The target is a glycerol dehydrogenase or related enzyme from Rubellimicrobium thermophilum.

Target sequence: MEAHRSSRPASGADHQIAHLWEMDDLHHNGERVSHGACVAVGAMAALRMFDWLLARDLTALDPARRAAEAPTLAAKEAEIRARFGPGEIAERAIEETRAKHVEGAALQARLTRLRDIWPDLSARLRARLWPAERMANHLARAGAPVEAADIGVDPAYLHRTILKARFLRSRYTVLDLLDEVGLLDHAALAALPQTLQSKVGT

Starting nanobody, numbered sequentially along the chain: QVQLQESGGGLVQAGGSLRLSCAASGSTKYGVLLTWYRQAPGKQREWVATMADTGATNYASSVEGRFTLSRDNAKNTVYLQMNSLKPEDTAVYYCNLQGIIEEYWGQGTQVTVSS

Backbone model:
């Protein structure tokens, strides 16, 4: 049996996203947004990215080309410092990111395996995860926030938050998979309001 | 679905060595990272070392050069060889296995390094 149940609806990405809003001391209508509200909206963003990912055909990946183009650890460290600013938070995020970073031949090997197992993996994800629409209905019935705007997070802020979130913890999430396959920028757009999503395509 | 069992902890004098084991039972087909964390009393849990599913390894700067990961795929086990141990390495060491949607933790094993 498992030591702890780890079948969270959004696989930890929700908490990474929520944590950034909590670090920013997010307020809406004059009140600090609660942990639960941040996590609910984070879960919606993560599940929309999963819905988008599951519509992709990752058996079409070119692992060698992606591994050649993917950022090195040094490039990720520079991105972290740019997004978080210099200081202790950035250096901690760098160490967390080093824990899970792969590049070069190791990344190529991982992407080759991902390509090979994608039919089985995607079926597993569909069986374990709620579609985003189901979670939205659940949250709405519970009176919880559903959309980023419900907690005062505009689309640009949500997009920036998603891109930063993968650096916060060594926990591997869908954000890391999307980054490794080179699709994080596109998937992050899928978490935005529907009208913006339609302009991304595919 | 996956259970992780650590072993190999104990009491050792500074400068000594220990080898920790993390044995996984159940299917690890969808695992991506196997990670050792440690937590000293009153401190936050910190990353120690990670082995990716590809075999690639990464180490925290505080342990690099002293700690080494290896694995035995037949036993579904990852090892952490800890050499040149210091009192500051004293902690409970946790094994963690991560996939895209699941995360599993072991129960932890105590490592105590006396001066």
């Amino acid at each position: 049996m498992e030591a702890h149940r780890s079948s969270r609806p959004a696989s930890g990405a929700d908490h990474q996203i929520a944590h950034l809003w909590e670090m920013d001391d997010l307020h809406h209508n004059g009140e600090r947004v609660s942990h639960g509200a941040c996590v609910a909206v984070g879960a919606m963003a993560a599940l929309r990215m999963f819905d988008w990912l599951l519509a992709r055909d990752l058996t079409a990946l070119d692992p060698a080309r992606r591994a050649a183009e993917a950022p090195t650890l040094a490039a990720k460290e520079a991105e972290i410092r740019a997004r978080f600013g210099p200081g202790e938070i950035a250096e901690r995020a760098i160490e967390e990111t080093r824990a899970k970073h792969v590049e070069g031949a190791a990344l190529q090997a991982r992407l080759t395996r991902l390509r090979d197992i994608w039919p089985d993996l995607s079926a597993r994800l569909r069986a374990r995860l709620w579609p985003a629409e189901r979670m939205a209905n659940h949250l709405a019935r519970a009176g919880a926030p559903v959309e980023a705007a419900d907690i005062g997070v505009d689309p640009a802020y949500l997009h920036r938050t998603i891109l930063k979130a993968r650096f916060l913890r060594s926990r591997y999430t869908v954000l890391d998979l999307l980054d490794e396959v080179g699709l994080l920028d596109h998937a992050a757009l899928a978490a935005l309001p529907q009208t913006l999503q339609s302009k991304v395509g595919t | 679905q996956v259970q992780l069992q650590e072993s190999g902890g104990g009491l050792v004098q500074a400068g000594g060595s220990l080898r920790l084991s993390c044995a996984a039972s159940g299917s690890t087909k969808y695992g991506v990272l196997l990670t050792w964390y440690r937590q000293a009393p009153g401190k936050q849990r910190e990353w120690v070392a990670t082995m990716a599913d590809t075999g690639a390894t990464n180490y925290a700067s505080s342990v690099e050069g002293r700690f080494t990961l290896s694995r035995d795929n037949a036993k579904n086990t990852v090892y952490l060889q800890m050499n040149s141990l210091k009192p500051e390495d004293t902690a409970v060491y946790y094994c963690n296995l991560q996939g895209i949607i699941e995360e599993y933790w072991g129960q932890g094993t105590q490592v105590t390094v006396s001066s």

Every structure and binding outcome below is a computational prediction, not a measurement.

## Variant 1: V32F/I100W

Judged against the starting design, V32F/I100W confers diminished predicted binding. In the starting binder, V32 of CDR1 makes a backbone hydrogen bond to target R110 and rests against target Y172, while I100 of CDR3 touches target Y172, V174 and L177. The variant has no reliable pose. Two larger aromatics may crowd the space around Y172, though either edit could be responsible. Neither is kept.

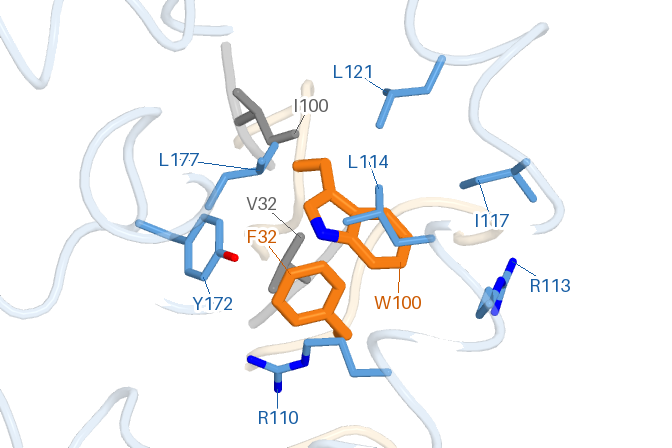
V32F/I100W near target R110, Y172 and L177, with old side chains in gray, new ones in orange and target residues in blue. These views use one predicted model apiece and draw its polar contacts as dashes; only those that persist from model to model count as bonds in the text.

## Variant 2: T50W/D53E

What T50W/D53E produces in the model is weaker binding. Both positions lie in the binder's CDR2: T50 lies against target A99 and hydrogen bonds to its backbone, and D53 forms a salt bridge with target R110. No convincing complex emerges. Tryptophan may be too bulky so near the target's backbone, and glutamate keeps the charge but changes its reach. The effects cannot be separated, and both edits are dropped.

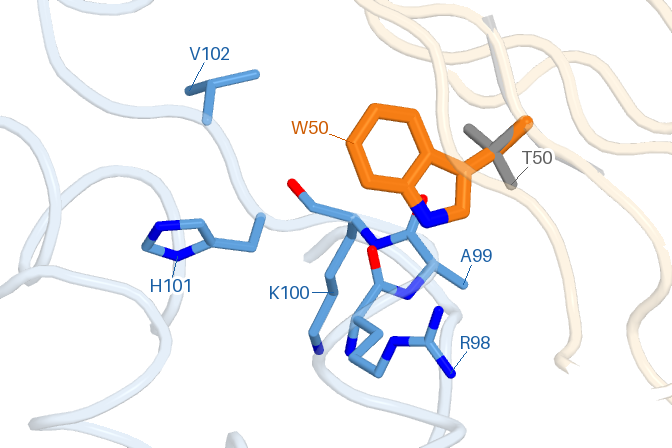
T50W beside target R98, A99 and K100, with the variant laid onto the earlier design's pose.

## Variant 3: I101L

I101L is predicted to be beneficial for binding, relative to the starting design. At this CDR3 position, isoleucine contacts target S11, F50, L125, R128 and L129. Leucine keeps the last three, gives up S11 and F50, and picks up R124. Branching one carbon farther from the backbone may fit it better against the target's leucines and the aliphatic stems of the arginines. This variant becomes the incumbent.

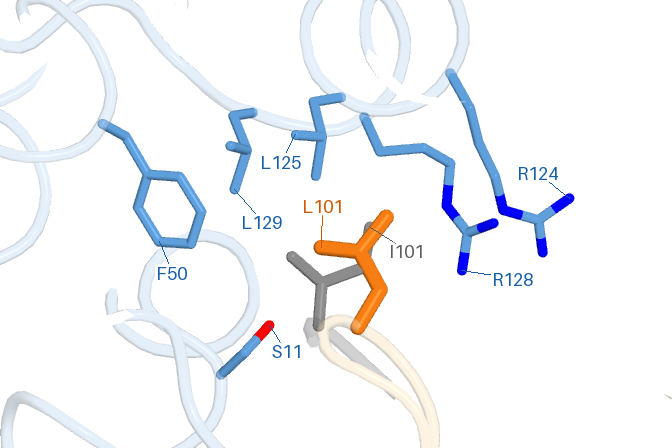
I101L among target S11, F50, R124, L125, R128 and L129.

## Variant 4: T50E

The T50E variant is predicted to bind less strongly than the incumbent. The binder's threonine touches target A99 and hydrogen bonds to its backbone, whereas glutamate finds no lasting partner. The pose shifts: binder L101 gains target F50 and V174, but binder K29 loses its salt bridge to target D120, and binder Y30 leaves target L121 and R124. A carboxylate cannot donate a hydrogen bond as a hydroxyl can, and this site plausibly prefers a small polar group. T50 stays.

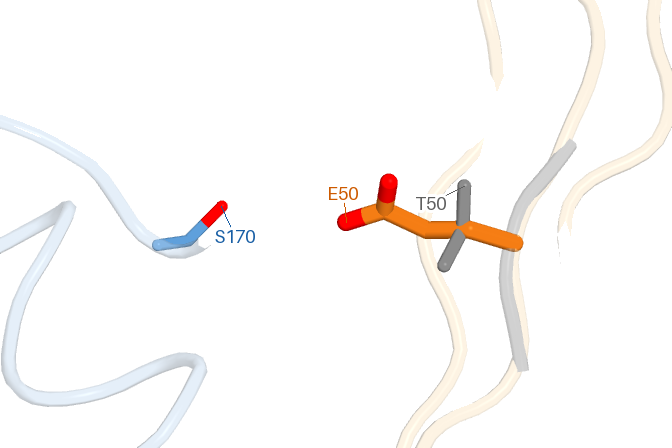
T50E and target S170, with the old binder laid onto the new pose.

## Variant 5: D53N

Judged against the incumbent, D53N is predicted to diminish binding. Asparagine is close to aspartate in shape but lacks the charge for CDR2's salt bridge with target R110, and the model cannot place the variant with confidence. This single edit suggests that the negative charge matters, although the earlier pair containing D53E leaves open whether charge alone is enough. D53 is retained.

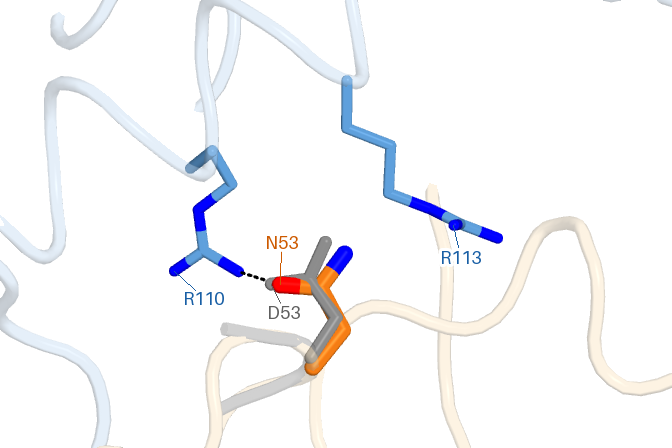
D53N next to target R110 and R113.

## Variant 6: N58Q

N58Q produces much weaker predicted binding. In the incumbent, N58 of CDR2 hydrogen bonds to the backbone of target R98 and H101. Glutamine offers the same amide on a chain one carbon longer, yet yields no dependable pose. Backbone partners have little freedom to move, so the extra length may put the amide out of register. The edit is discarded.

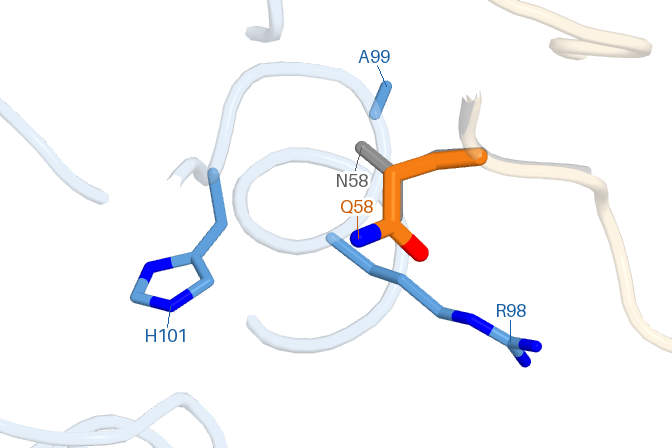
N58Q alongside target R98, A99 and H101.

## Variant 7: K29E/Y30G

K29E/Y30G is expected to be very detrimental to binding, relative to the incumbent. In CDR1, K29 forms a salt bridge with target D120 and a backbone hydrogen bond to target R113, while Y30 lies across target I117, L121 and R124. The variant's placement is uncertain. Glutamate would put like charges together at D120, and glycine removes the ring and loosens the loop. Either could contribute, and neither carries forward.

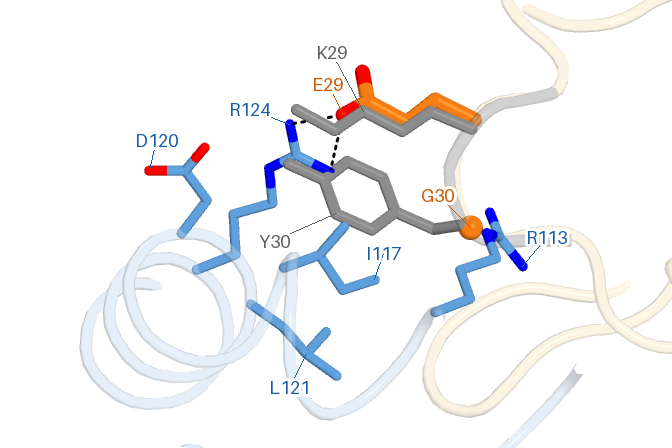
K29E/Y30G near target R113, I117, D120, L121 and R124.

## Variant 8: Y30S/N58T

The Y30S/N58T variant is modelled to bind about as strongly as the incumbent. It does so in a different pose, however. Binder S30 has no consistent contact in place of tyrosine's with target I117, L121 and R124. Binder T58 touches target L196 instead of bonding to the backbone of target R98 and H101. The contacts do not explain the tie, nor does it show that the original pose tolerates these smaller residues. The incumbent stands.

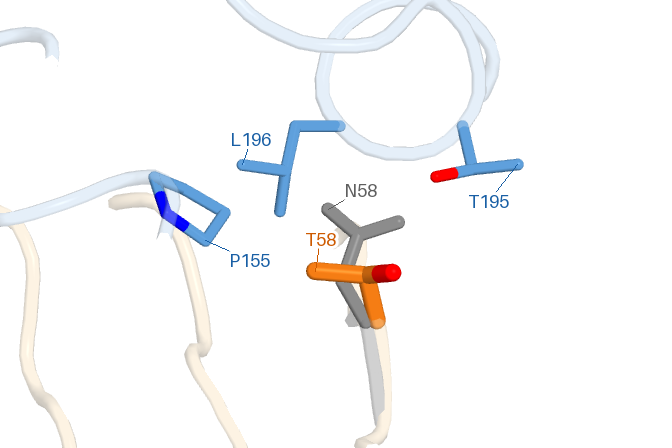
N58T near target P155, T195 and L196, with the old binder laid onto the new pose.

## Variant 9: L101W

Judged against the incumbent, L101W confers essentially no change in predicted binding. Here too the nanobody docks differently: tryptophan meets target A78 and E79, rather than the R124, L125, R128 and L129 patch that leucine occupies. The indole may be too large for that patch, though the contacts leave unclear why the alternative fares as well. L101 is kept.

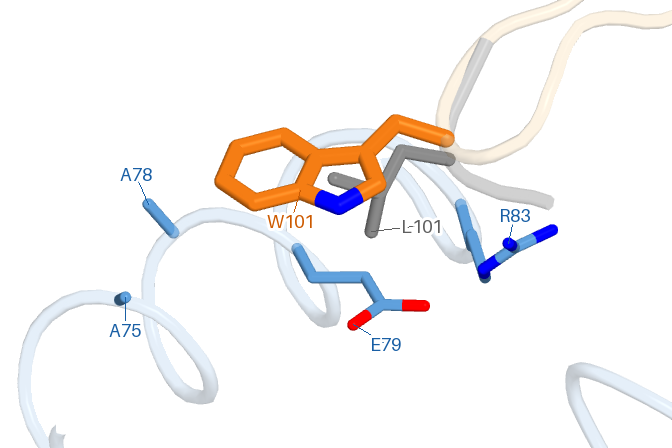
L101W near target A75, A78, E79 and R83, with the old binder laid onto the new pose.

## Variant 10: K29R/T54S

What K29R/T54S is expected to produce is weaker binding. Binder K29 pairs with target D120, and T54 of CDR2 sits against target A106, A109 and R110. Both edits are conservative, but no trustworthy pose results. Arginine preserves the charge with a larger head group, while serine removes a methyl that may cover the two alanines. Which matters more is unresolved, and both are set aside.

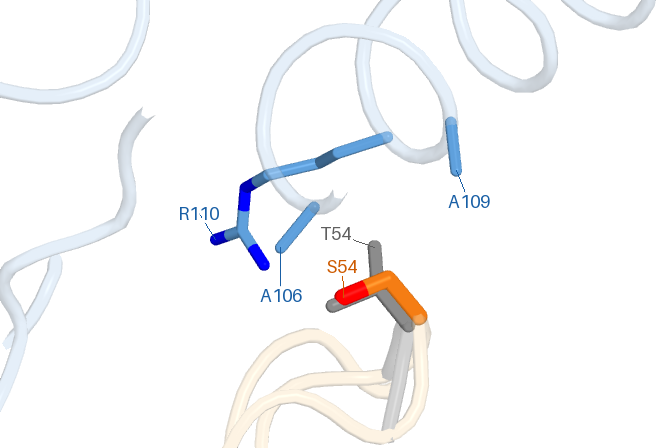
T54S facing target A106, A109 and R110.

## Variant 11: N58Y

Relative to the incumbent, N58Y is predicted to be highly detrimental to binding. A large phenol replaces the binder's short amide that bonds to the backbone of target R98 and H101, and the model settles on no clear arrangement. As with glutamine, the side chain may simply reach too far. N58 remains.

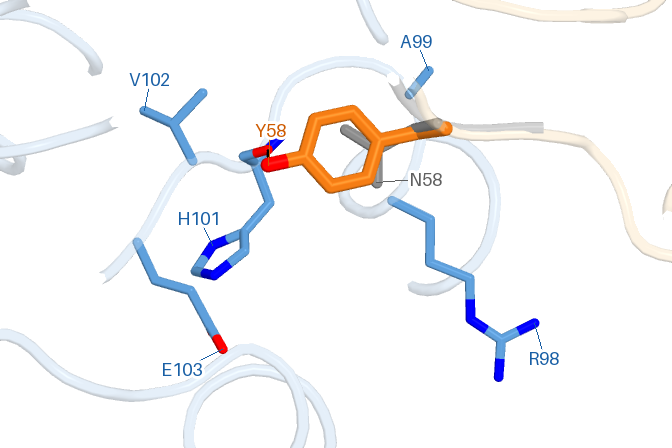
N58Y beside target R98, A99, H101, V102 and E103.

## Variant 12: N58H

The N58H variant is expected to bind far less strongly than the incumbent. Histidine can donate and accept hydrogen bonds, so it might in principle take over the binder's links to the backbone of target R98 and H101, but the complex is poorly defined. Together with glutamine and tyrosine, it suggests that this pose has little room for anything larger than asparagine. The edit is not adopted.

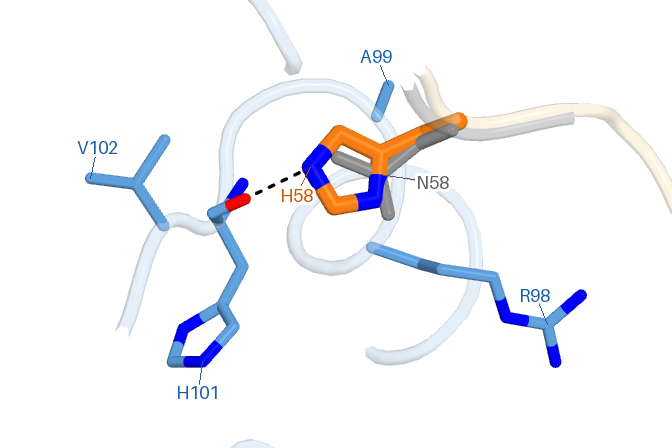
N58H next to target R98, A99, H101 and V102.

## Variant 13: K29R/Y30L

Judged against the incumbent, K29R/Y30L confers greatly diminished predicted binding. The binder keeps a positive charge for target D120 and a hydrophobic group for target I117, L121 and R124, yet has no credible pose. Shape may therefore count as well as chemical class, with leucine a poor substitute for a flat ring. K29R also appears in an earlier weaker pair, so Y30L cannot be singled out. Both edits are dropped.

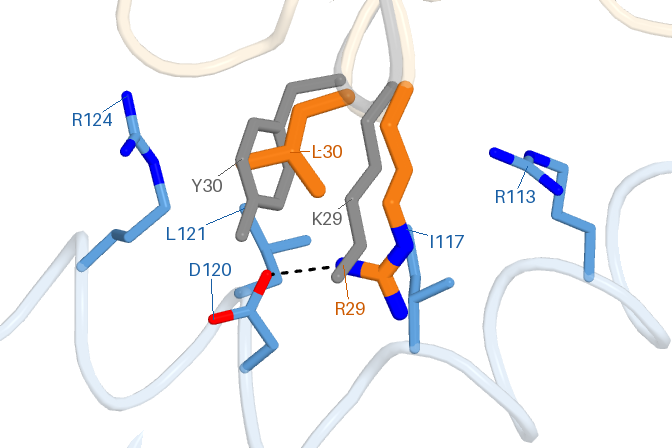
K29R/Y30L near target R113, I117, D120, L121 and R124.

## Variant 14: T54V

T54V produces much tighter predicted binding. Binder V54 touches the same target residues as threonine: A106, A109 and R110. The two side chains are nearly the same shape, with a methyl replacing a hydroxyl. The likely explanation is that two alanines and an arginine stem form a nonpolar surface, where a hydroxyl sheds water without gaining a partner. That reading also fits the weaker pair containing T54S. This variant, carrying I101L and T54V, becomes the incumbent.

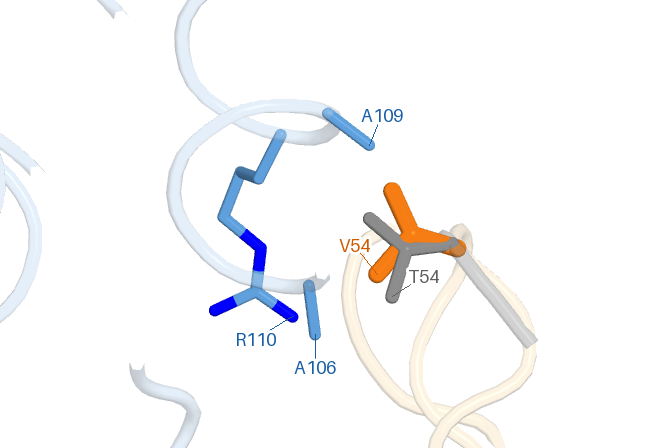
T54V against target A106, A109 and R110.

## Variant 15: L33N/Q98K

L33N/Q98K is expected to be beneficial for binding, relative to the incumbent. In CDR1, L33 lies against target K100 and Y172, whereas N33 hydrogen bonds to target R110. In CDR3, Q98 touches target R171 and bonds to the backbone of target Y172, whereas K98 rests against S170 and R171 without that bond. Elsewhere, binder I100 gains target T173, and binder N58 loses its packing against target R98.

The new bond to R110 may help, while the contacts give no clear reason to favor a lysine beside an arginine. Neither edit can be credited alone, and both are kept.

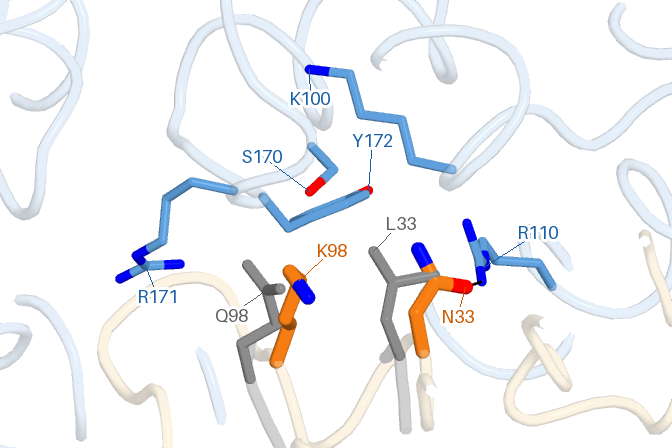
L33N/Q98K among target K100, R110, S170, R171 and Y172.

## The resulting design

The best design overall carries L33N/T54V/Q98K/I101L. It is predicted to bind far better than the starting nanobody, with a confidently modelled interface.

Final sequence: QVQLQESGGGLVQAGGSLRLSCAASGSTKYGVNLTWYRQAPGKQREWVATMADVGATNYASSVEGRFTLSRDNAKNTVYLQMNSLKPEDTAVYYCNLKGILEEYWGQGTQVTVSS

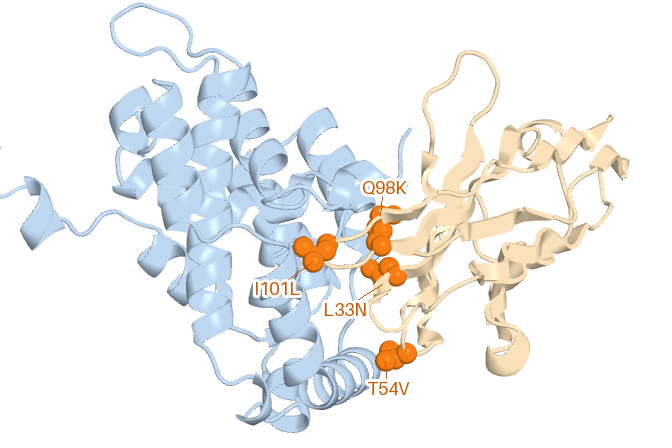
The whole final complex, with the target in pale blue, the binder in pale orange and side chains that differ from the start as orange spheres.

## What this target wants

The predictions favor compact aliphatic side chains on the target's nonpolar patches. The clearest cases are binder V54 against target A106, A109 and R110, and binder L101 against target L125, R128 and L129. Binder V32 and I100 flank target Y172, and binder Y30 covers target L121 and R124, though these three are only edited in pairs.

They also favor matching the target's charges. Binder D53 pairs with target R110 and R113, binder K29 with target D120, and binder E102, never edited, with target R124 and R128. Short polar residues suit the target's exposed backbone, with binder T50 at target A99 and binder N58 at target R98. Binder N33 and K98 are supported as a pair. Framework residues Y37, at target S170, and W47, at target E95, R98 and A99, also contribute contacts but are untested.

The predictions argue against enlarging binder position 58, neutralizing 53, placing glutamate at 50, or putting large aromatics at both 32 and 100. Binder K29 and Y30 are safest left as they are, since no variant altering either improves the predicted binding.